Mutating a nanobody against a putative membrane protein from Pseudomonadaceae

The nanobody covers a largely helical surface of its target, a putative membrane protein from Pseudomonadaceae. Acidic side chains line this patch, beside a short loop that carries a tryptophan. All structures and effects on binding described here come from computer prediction, not from laboratory measurement.

Target sequence: MKTAHMFKTGALAVAMSFAASSAWAMEAEEFVDSAAEKGFAEIETSKLALERGQAEEVNQFAQKMIEDHRSTNEELKEMAQKKNIEFPDDATLMDRGKAMILQLREGENFDQAYANNQVVAHEQTIEIYEQASQELQDEELKKWASDQLGMLRDHYGEAKQLQTQTGAEDGGNNNSGNGGSGSNTGMNNTSGGSGQGNTGGN

Starting nanobody sequence: QVQLVESGGGLVQAGGSLRLSCVVSGSIPVLYAMGWYRQAPGKQRELVAAITNFGRTKYVDSVKGRFTISKDNAKKTVYLQMNSLKPEDTADYFCNLQDRLKGKLDVWGQGTQVTVSS

In silico complex, binder last:
């Protein structure tokens, strides 16, 4: 079938094609990169919400996100420096996030797009922190990641509530916490791409 | 759906150089790593080099200083520059893309043969 066509010379290499993933456990540098990206994108997206948001609930949520994620990113940066892990600079992080920010800025229903974005963004951030809390070898970072999960899950719950308050996605109880359901429904025009907009967007 | 198309393999004399390319088509995951793996006859497949979406790299010890992995985001392409090639580098080389989050996508290219002659 298609495998036979694609692996013509390596037909006997079929045993290797899908038998052994050589995926490695999440490493400290990988966690720092991805967590920094998510936190930076959260701060910048929420700053945009202070500019464009219409509902008071969006403003209050956005202010809280800016404060909390700044604190988290400062802690992460300090830990990275202590461990001689290079922390991504702001220019790199901005380049990675600018496509998603532009997409939100140009959307028609900002409050709904932002609420949907926040649900997807926090789902992905929680997934990163959960994986780090299970897989990191550095015990200090591992524990720190675990300690952040309570706050991140609270943020996620608040984002789900924001969806309801803004009249955004109605399926807010879809067993969240996992999966890329951020583009669930016709709201995939702008907000569903928070994680898909490659929040670190180069 | 993600697909990987490799190129650049071939026959080269020991001490020579080759550059492998892997072009990605389709939607790339938010958090990913790409890598080159190789398999010599009768051997298990081994990681040669990997690069994350943030550009962090890792190499197997036997290729450090000789091989360089890099990427071009605009072209959705990952490269393996192989310098100072040795006969023991002879293998089928495979491009791989992994979704680094749970719910994994693990995609392989078709492979390209590298033969290093004495």
């Amino acid at each position: 079938m298609k495998t036979a066509h694609m692996f013509k010379t390596g037909a006997l290499a079929v045993a290797m094609s899908f038998a052994a993933s050589s995926a490695w456990a999440m490493e400290a540098e990988e966690f720092v990169d991805s967590a920094a990206e998510k936190g930076f994108a959260e701060i910048e997206t929420s700053k945009l919400a202070l500019e464009r948001g219409q509902a008071e609930e969006v403003n209050q949520f956005a202010q809280k996100m800016i404060e909390d994620h700044r604190s988290t990113n400062e802690e992460l940066k300090e830990m990275a420096q202590k461990k001689n892990i290079e922390f991504p600079d702001d220019a790199t992080l901005m380049d990675r996030g600018k496509a998603m920010i532009l997409q939100l800025r140009e959307g028609e229903n900002f409050d709904q797009a932002y609420a949907n974005n926040q649900v997807v963004a926090h789902e992905q951030t929680i997934e990163i922190y959960e994986q780090a809390s299970q897989e990191l070898q550095d015990e200090e970072l591992k524990k720190w990641a675990s300690d952040q999960l309570g706050m991140l899950r609270d943020h996620y719950g608040e984002a789900k509530q924001l969806q309801t308050q803004t009249g955004a996605e109605d399926g807010g109880n879809n067993n969240s916490g996992n999966g890329g359901s951020g583009s669930n429904t016709g709201m995939n025009n702008t907000s569903g791409g928070s994680g898909q907009g490659n929040t670190g967007g180069n | 759906q993600v697909q990987l198309v490799e190129s650049g393999g071939g026959l080269v004399q020991a001490g020579g150089s080759l550059r492998l390319s892997c072009v990605v088509s389709g939607s790339i995951p938010v958090l990913y790593a790409m890598g080159w793996y190789r398999q010599a006859p009768g051997k298990q497949r081994e990681l040669v080099a990997a690069i994350t979406n943030f550009g962090r790299t890792k190499y197997v010890d036997s290729v450090k200083g000789r091989f360089t992995i890099s990427k071009d985001n605009a072209k959705k392409t990952v490269y393996l520059q192989m310098n100072s090639l040795k006969p023991e580098d002879t293998a089928d080389y495979f491009c791989n893309l992994q979704d680094r989050l749970k719910g994994k996508l693990d995609v392989w290219g078709q492979g390209t043969q590298v033969t290093v002659s004495s």

Residues are numbered sequentially along each chain, not by an antibody scheme. A script chooses the mutations, always in the binder, and each candidate is compared with the baseline, the best design so far.

The first candidate combines Val30→Gln, Arg56→His and Arg100→Val, one in each binding loop (CDR1, CDR2 and CDR3). Val30 grazes the target around Lys38 and Gln124. Arg56 forms a salt bridge with target Asp33, rests against Glu29 and hydrogen-bonds to the Glu86 backbone. Arg100 pairs with target Glu30, lies against Trp24 and hydrogen-bonds to its backbone. This variant is predicted to bind far less strongly. No reliable pose emerges. Removing two positive charges from an acidic surface is a plausible cause, though the mutations cannot be separated. The baseline stays.

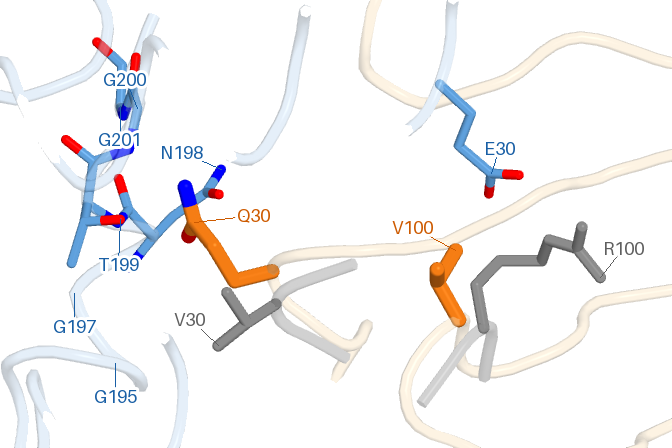
Val30→Gln and Arg100→Val near target Glu30 and Gly195, with old side chains gray, new ones orange and target residues blue. Here and below, any dashes link polar atoms that lie close in one sampled model; the text counts only contacts that most of the models share.

The next candidate makes Arg56→Lys alone, at the contact with target Glu29, Asp33 and Glu86. The predicted effect on the binder's hold is a much looser grip, and the mutation is dropped. The complex has no dependable arrangement. Lysine keeps the charge, so charge alone seems insufficient. Arginine's flat guanidinium group has several hydrogen-bond donors, which probably lets it engage a carboxylate and a backbone carbonyl together.

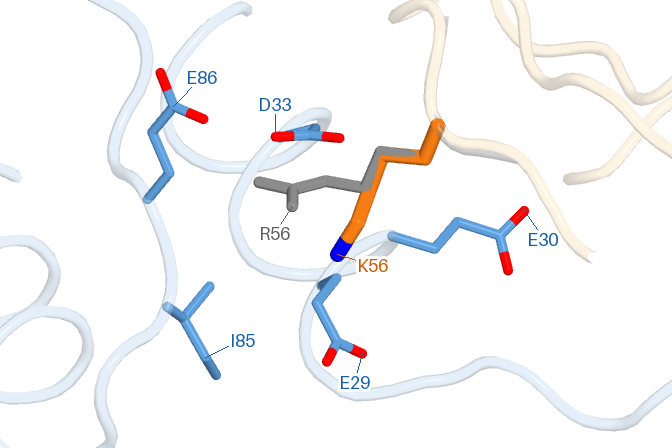
Arg56→Lys beside target Glu29, Asp33 and Glu86.

Phe54→Thr replaces a CDR2 ring that lies against target Asp33, Glu37 and Arg96. The expected effect is that binding gets weaker, so Phe54 remains. The binder shifts, and the threonine touches and hydrogen-bonds to target Glu30. Binder Arg56 also pairs with Glu30, but loses Asp33 and the Glu86 backbone. The large ring may help hold CDR2 where Arg56 can reach those partners.

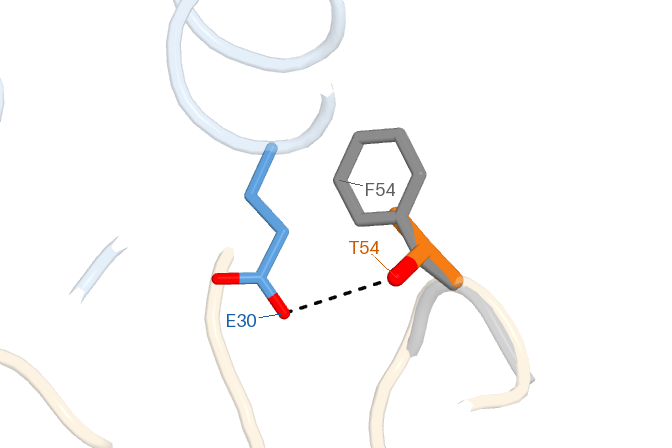
Phe54→Thr with target Glu30.

Val30→Ala shortens the side chain that grazes target Lys38 and Gln124, while Asp106→Glu lengthens a CDR3 residue with no steady target contact. After these mutations, the binder is predicted to bind far more loosely, and neither is kept. It finds no convincing pose. The faint original contacts do not explain so large a loss.

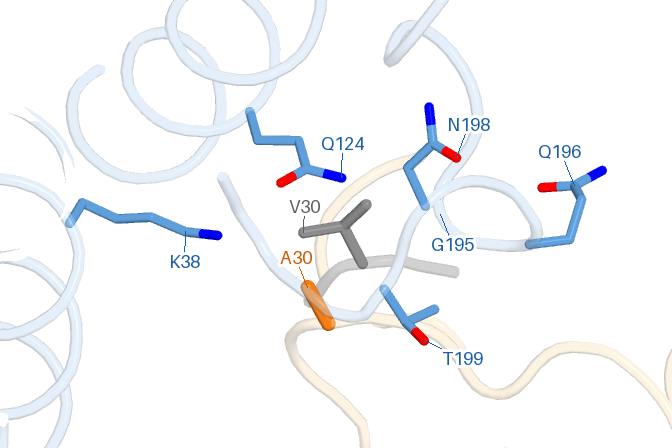
Val30→Ala near target Lys38, Gln124 and Gln196.

Another candidate pairs Arg56→Ala with Asp106→Glu, altering the partner of target Asp33 and, again, a residue with no lasting contact. This variant is expected to bind much less strongly, leaving the baseline in place. Its position on the target is uncertain. Alanine can supply neither the salt bridge nor the hydrogen bond, although Glu106 may also contribute to the loss.

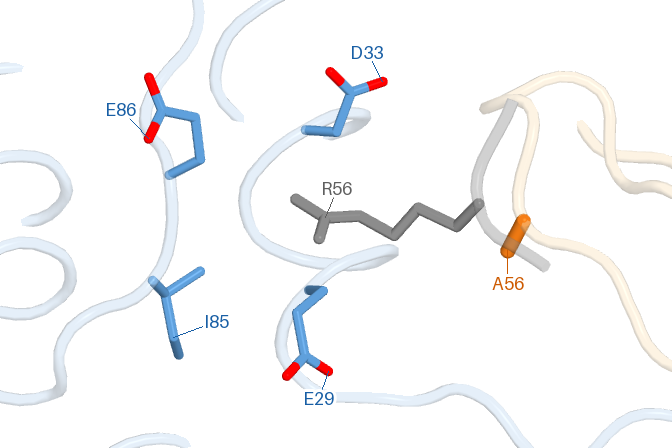
Arg56→Ala beside target Glu29, Asp33 and Glu86.

Leu31→Phe enlarges a CDR1 residue that just brushes target Ser34, and Arg56→Gly removes the side chain that reaches Asp33 and Glu86. The computed hold on the target is far looser, and both are set aside. No trustworthy pose appears. Losing Arg56 could account for this by itself, so we learn little about phenylalanine at position 31.

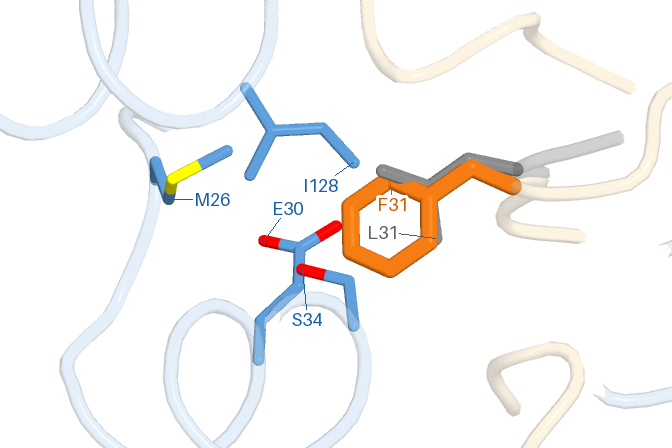
Leu31→Phe among target Met26, Glu30, Ser34 and Ile128.

Lys58→Ser changes a CDR2 residue that lies on target Trp24 and pairs with Glu27. It comes with Leu101→Lys, in CDR3, where leucine rests on target Glu127 and Ile128. The predicted effect is weaker binding, so the baseline stands. The binder adopts a different pose, with Ser58 touching target Phe18 and Trp24, and Lys101 forming salt bridges with Glu127 and Glu130. These apparently fail to make up for the lost Glu27 pairing and Ile128 packing. Adding positive charge need not help, even on an acidic surface.

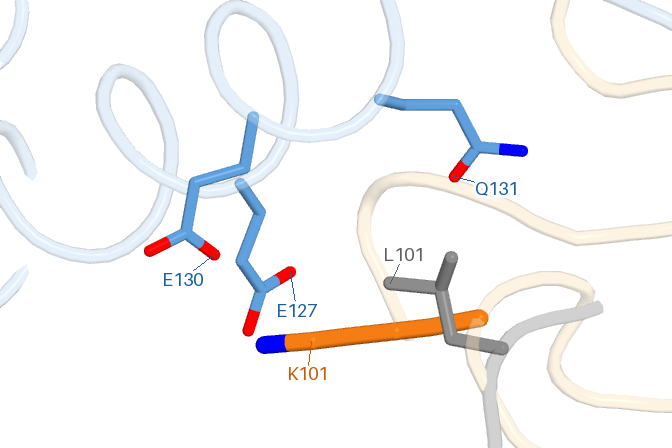
Leu101→Lys with target Glu127, Glu130 and Gln131.

The next candidate carries Phe54→Met, Arg100→Phe and Lys104→Tyr. Phe54 rests on target Asp33, Glu37 and Arg96, Arg100 engages Trp24 and Glu30, and Lys104, in CDR3, has no steady partner. After these mutations, the modelled binder holds on far more loosely, and none goes forward. The pose is unresolved. Phenylalanine cannot reproduce the salt bridge of Arg100, which is one possible cause among the three changes.

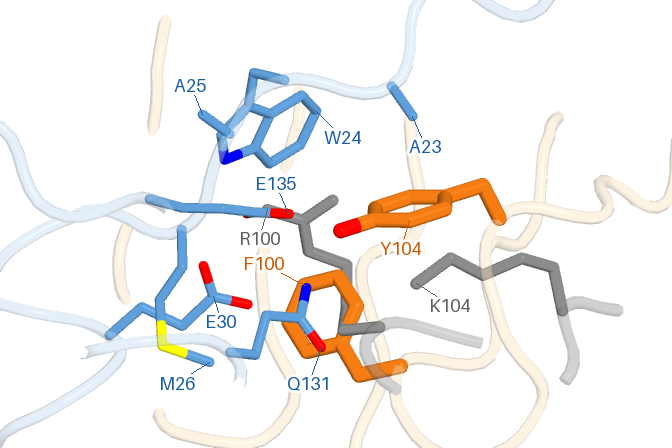
Arg100→Phe and Lys104→Tyr near target Trp24, Glu30 and Glu135.

Leu31→Met alters only the residue that brushes target Ser34. This variant is predicted to bind more strongly and becomes the baseline. With a shift in pose, methionine settles against target Met26 and Glu30. Binder Asn53 gains a further hydrogen bond to target Arg96, and binder Gln98 gains one to the target's Ser22 backbone. The flexible, unbranched side chain probably reaches surface that leucine cannot.

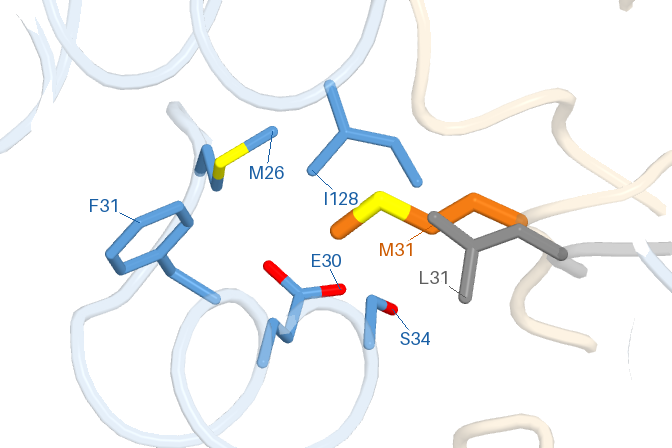
Leu31→Met among target Met26, Glu30, Phe31, Ser34 and Ile128.

Gly55→Asn adds a side chain at a CDR2 position with no steady target contact. The predicted hold is looser, so glycine stays. The pose moves, but asparagine finds no partner either, and contacts do not explain the result. Glycine may allow a backbone turn that positions its neighbors, Phe54 and Arg56.

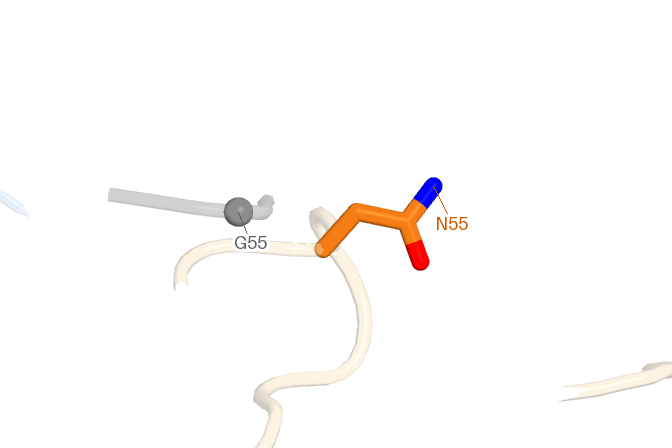
Gly55→Asn, with no target residue close enough to be drawn.

Lys104→Pro changes another residue without a lasting partner. Binding is expected to get weaker, and the mutation is discarded. The binder shifts, and proline makes only glancing contact with target Ser21. Its ring may constrain CDR3 unfavorably, or the lost charge may matter near this acidic surface.

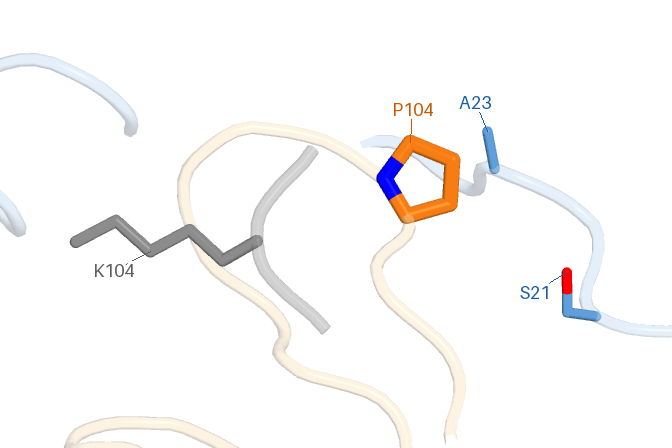
Lys104→Pro near target Ser21 and Ala23.

Asn53→Ala and Arg56→Lys come together in CDR2, where Asn53 hydrogen-bonds to target Arg96 and Arg56 holds Asp33 and the Glu86 backbone. After this pair, binding is predicted to be far looser, and the baseline is retained. No credible pose is found. Arg56→Lys produces a similar loss alone, so the cost of Asn53→Ala remains unknown.

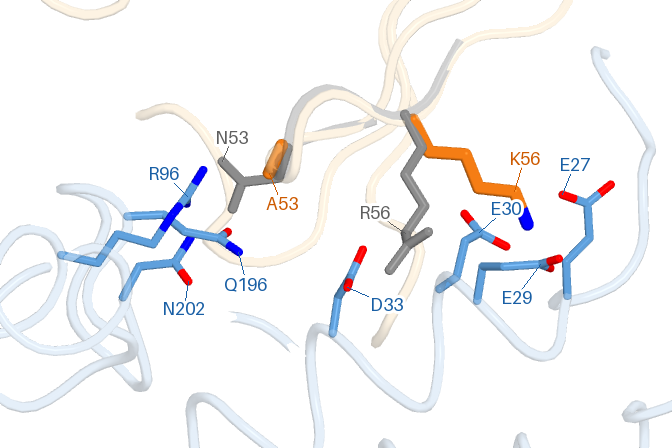
Arg56→Lys and Asn53→Ala near target Glu29, Asp33 and Arg96.

Ile28→Val and Val30→Phe both fall in CDR1. Ile28 skims target Asn202, and Val30 now rests against Gln124. This variant is expected to bind more strongly, and both mutations join the baseline. In the shifted pose, Val28 has no steady contact, Phe30 lies across target Lys38, Gln124 and Ile128, and binder Met31 also reaches target Ser34. The ring plausibly fills space between helices, though its effect is not isolated from that of Val28.

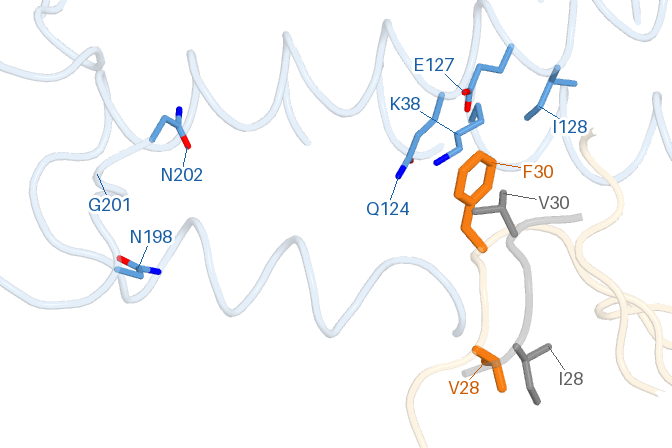
Val30→Phe and Ile28→Val near target Lys38, Gln124, Ile128 and Asn202.

Thr52→Asn, Phe54→Trp and Lys102→Arg form the next candidate. Thr52 grazes target Glu30, while Phe54 now contacts Asp33, Glu37, Pro88, Leu93 and Arg96. Lys102, in CDR3, pairs with target Glu135 and hydrogen-bonds through its backbone to Gln131. The computed hold is tighter, and all three are carried forward. Asn52 and Arg102 largely repeat their predecessors' contacts. Trp54 lies against target Asp33, Ser34 and Arg96 and hydrogen-bonds to Glu37. As the pose shifts, binder Phe30 trades target Gln124 for Ser34 and Glu37. Tryptophan offers a broad ring plus a hydrogen-bond donor, which may explain the gain, but the credit cannot be assigned to it alone.

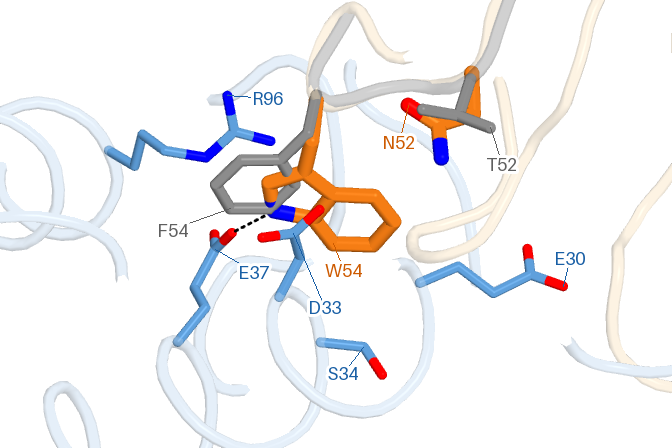
Phe54→Trp and Thr52→Asn with target Glu30, Asp33, Ser34, Glu37 and Arg96.

Another candidate combines Phe30→His, Gln98→His and Arg100→Ser. Phe30 covers target Ser34, Glu37, Lys38 and Ile128. Gln98, in CDR3, touches target Trp24 and hydrogen-bonds to the Ser22 backbone. Arg100 links target Trp24, Ala25, Glu30 and Gln131. The predicted effect is much weaker binding, so the baseline is unchanged. No reliable pose remains. Serine is too short to span Arg100's partners, but either histidine could also be costly.

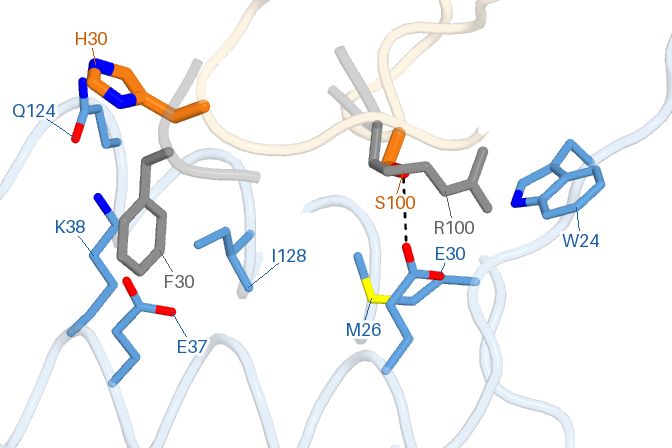
Phe30→His and Arg100→Ser near target Trp24, Glu30, Lys38 and Ile128.

The best design therefore carries Ile28→Val, Val30→Phe, Leu31→Met, Thr52→Asn, Phe54→Trp and Lys102→Arg. It is predicted to bind far better than the start, with a confidently modelled interface.

Final nanobody sequence: QVQLVESGGGLVQAGGSLRLSCVVSGSVPFMYAMGWYRQAPGKQRELVAAINNWGRTKYVDSVKGRFTISKDNAKKTVYLQMNSLKPEDTADYFCNLQDRLRGKLDVWGQGTQVTVSS

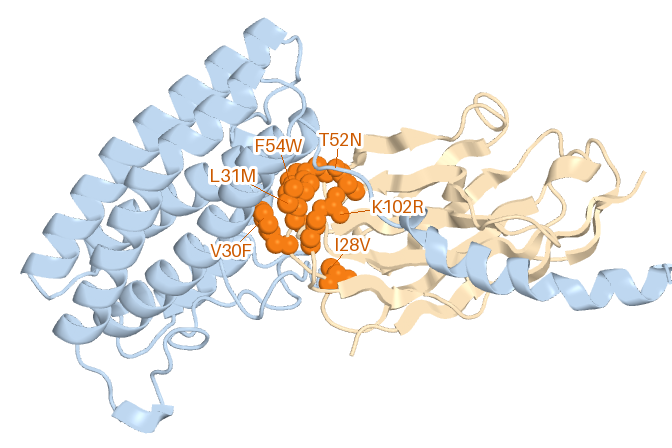
The final complex, with the target pale blue, the binder pale orange and side chains that differ from the start as orange spheres.

For this target, the predictions favor positive side chains placed precisely against acidic ones. The clearest case is binder Arg56 at target Asp33 and the Glu86 backbone, where even lysine does not substitute. Binder Arg100 pairs with target Glu30, and every candidate lacking it fares far worse, although all carry other mutations. Binder Lys58, Arg102 and Lys104 meet target Glu27, Glu135 and Glu127, respectively.

The models also favor close packing. Binder Ala33, Ala50, Lys58, Gln98 and Arg100 surround target Trp24, and framework residues Tyr37 and Trp108 cover target Ser22. Against the helices, the preferred binder residues are a flexible methionine at 31, a large aromatic at 54, leucine at 101 and, less certainly, phenylalanine at 30. The predictions argue against replacing Arg56 or Arg100, shrinking position 54, putting proline at 104, or assuming that a residue without contacts, such as Gly55, is free to change.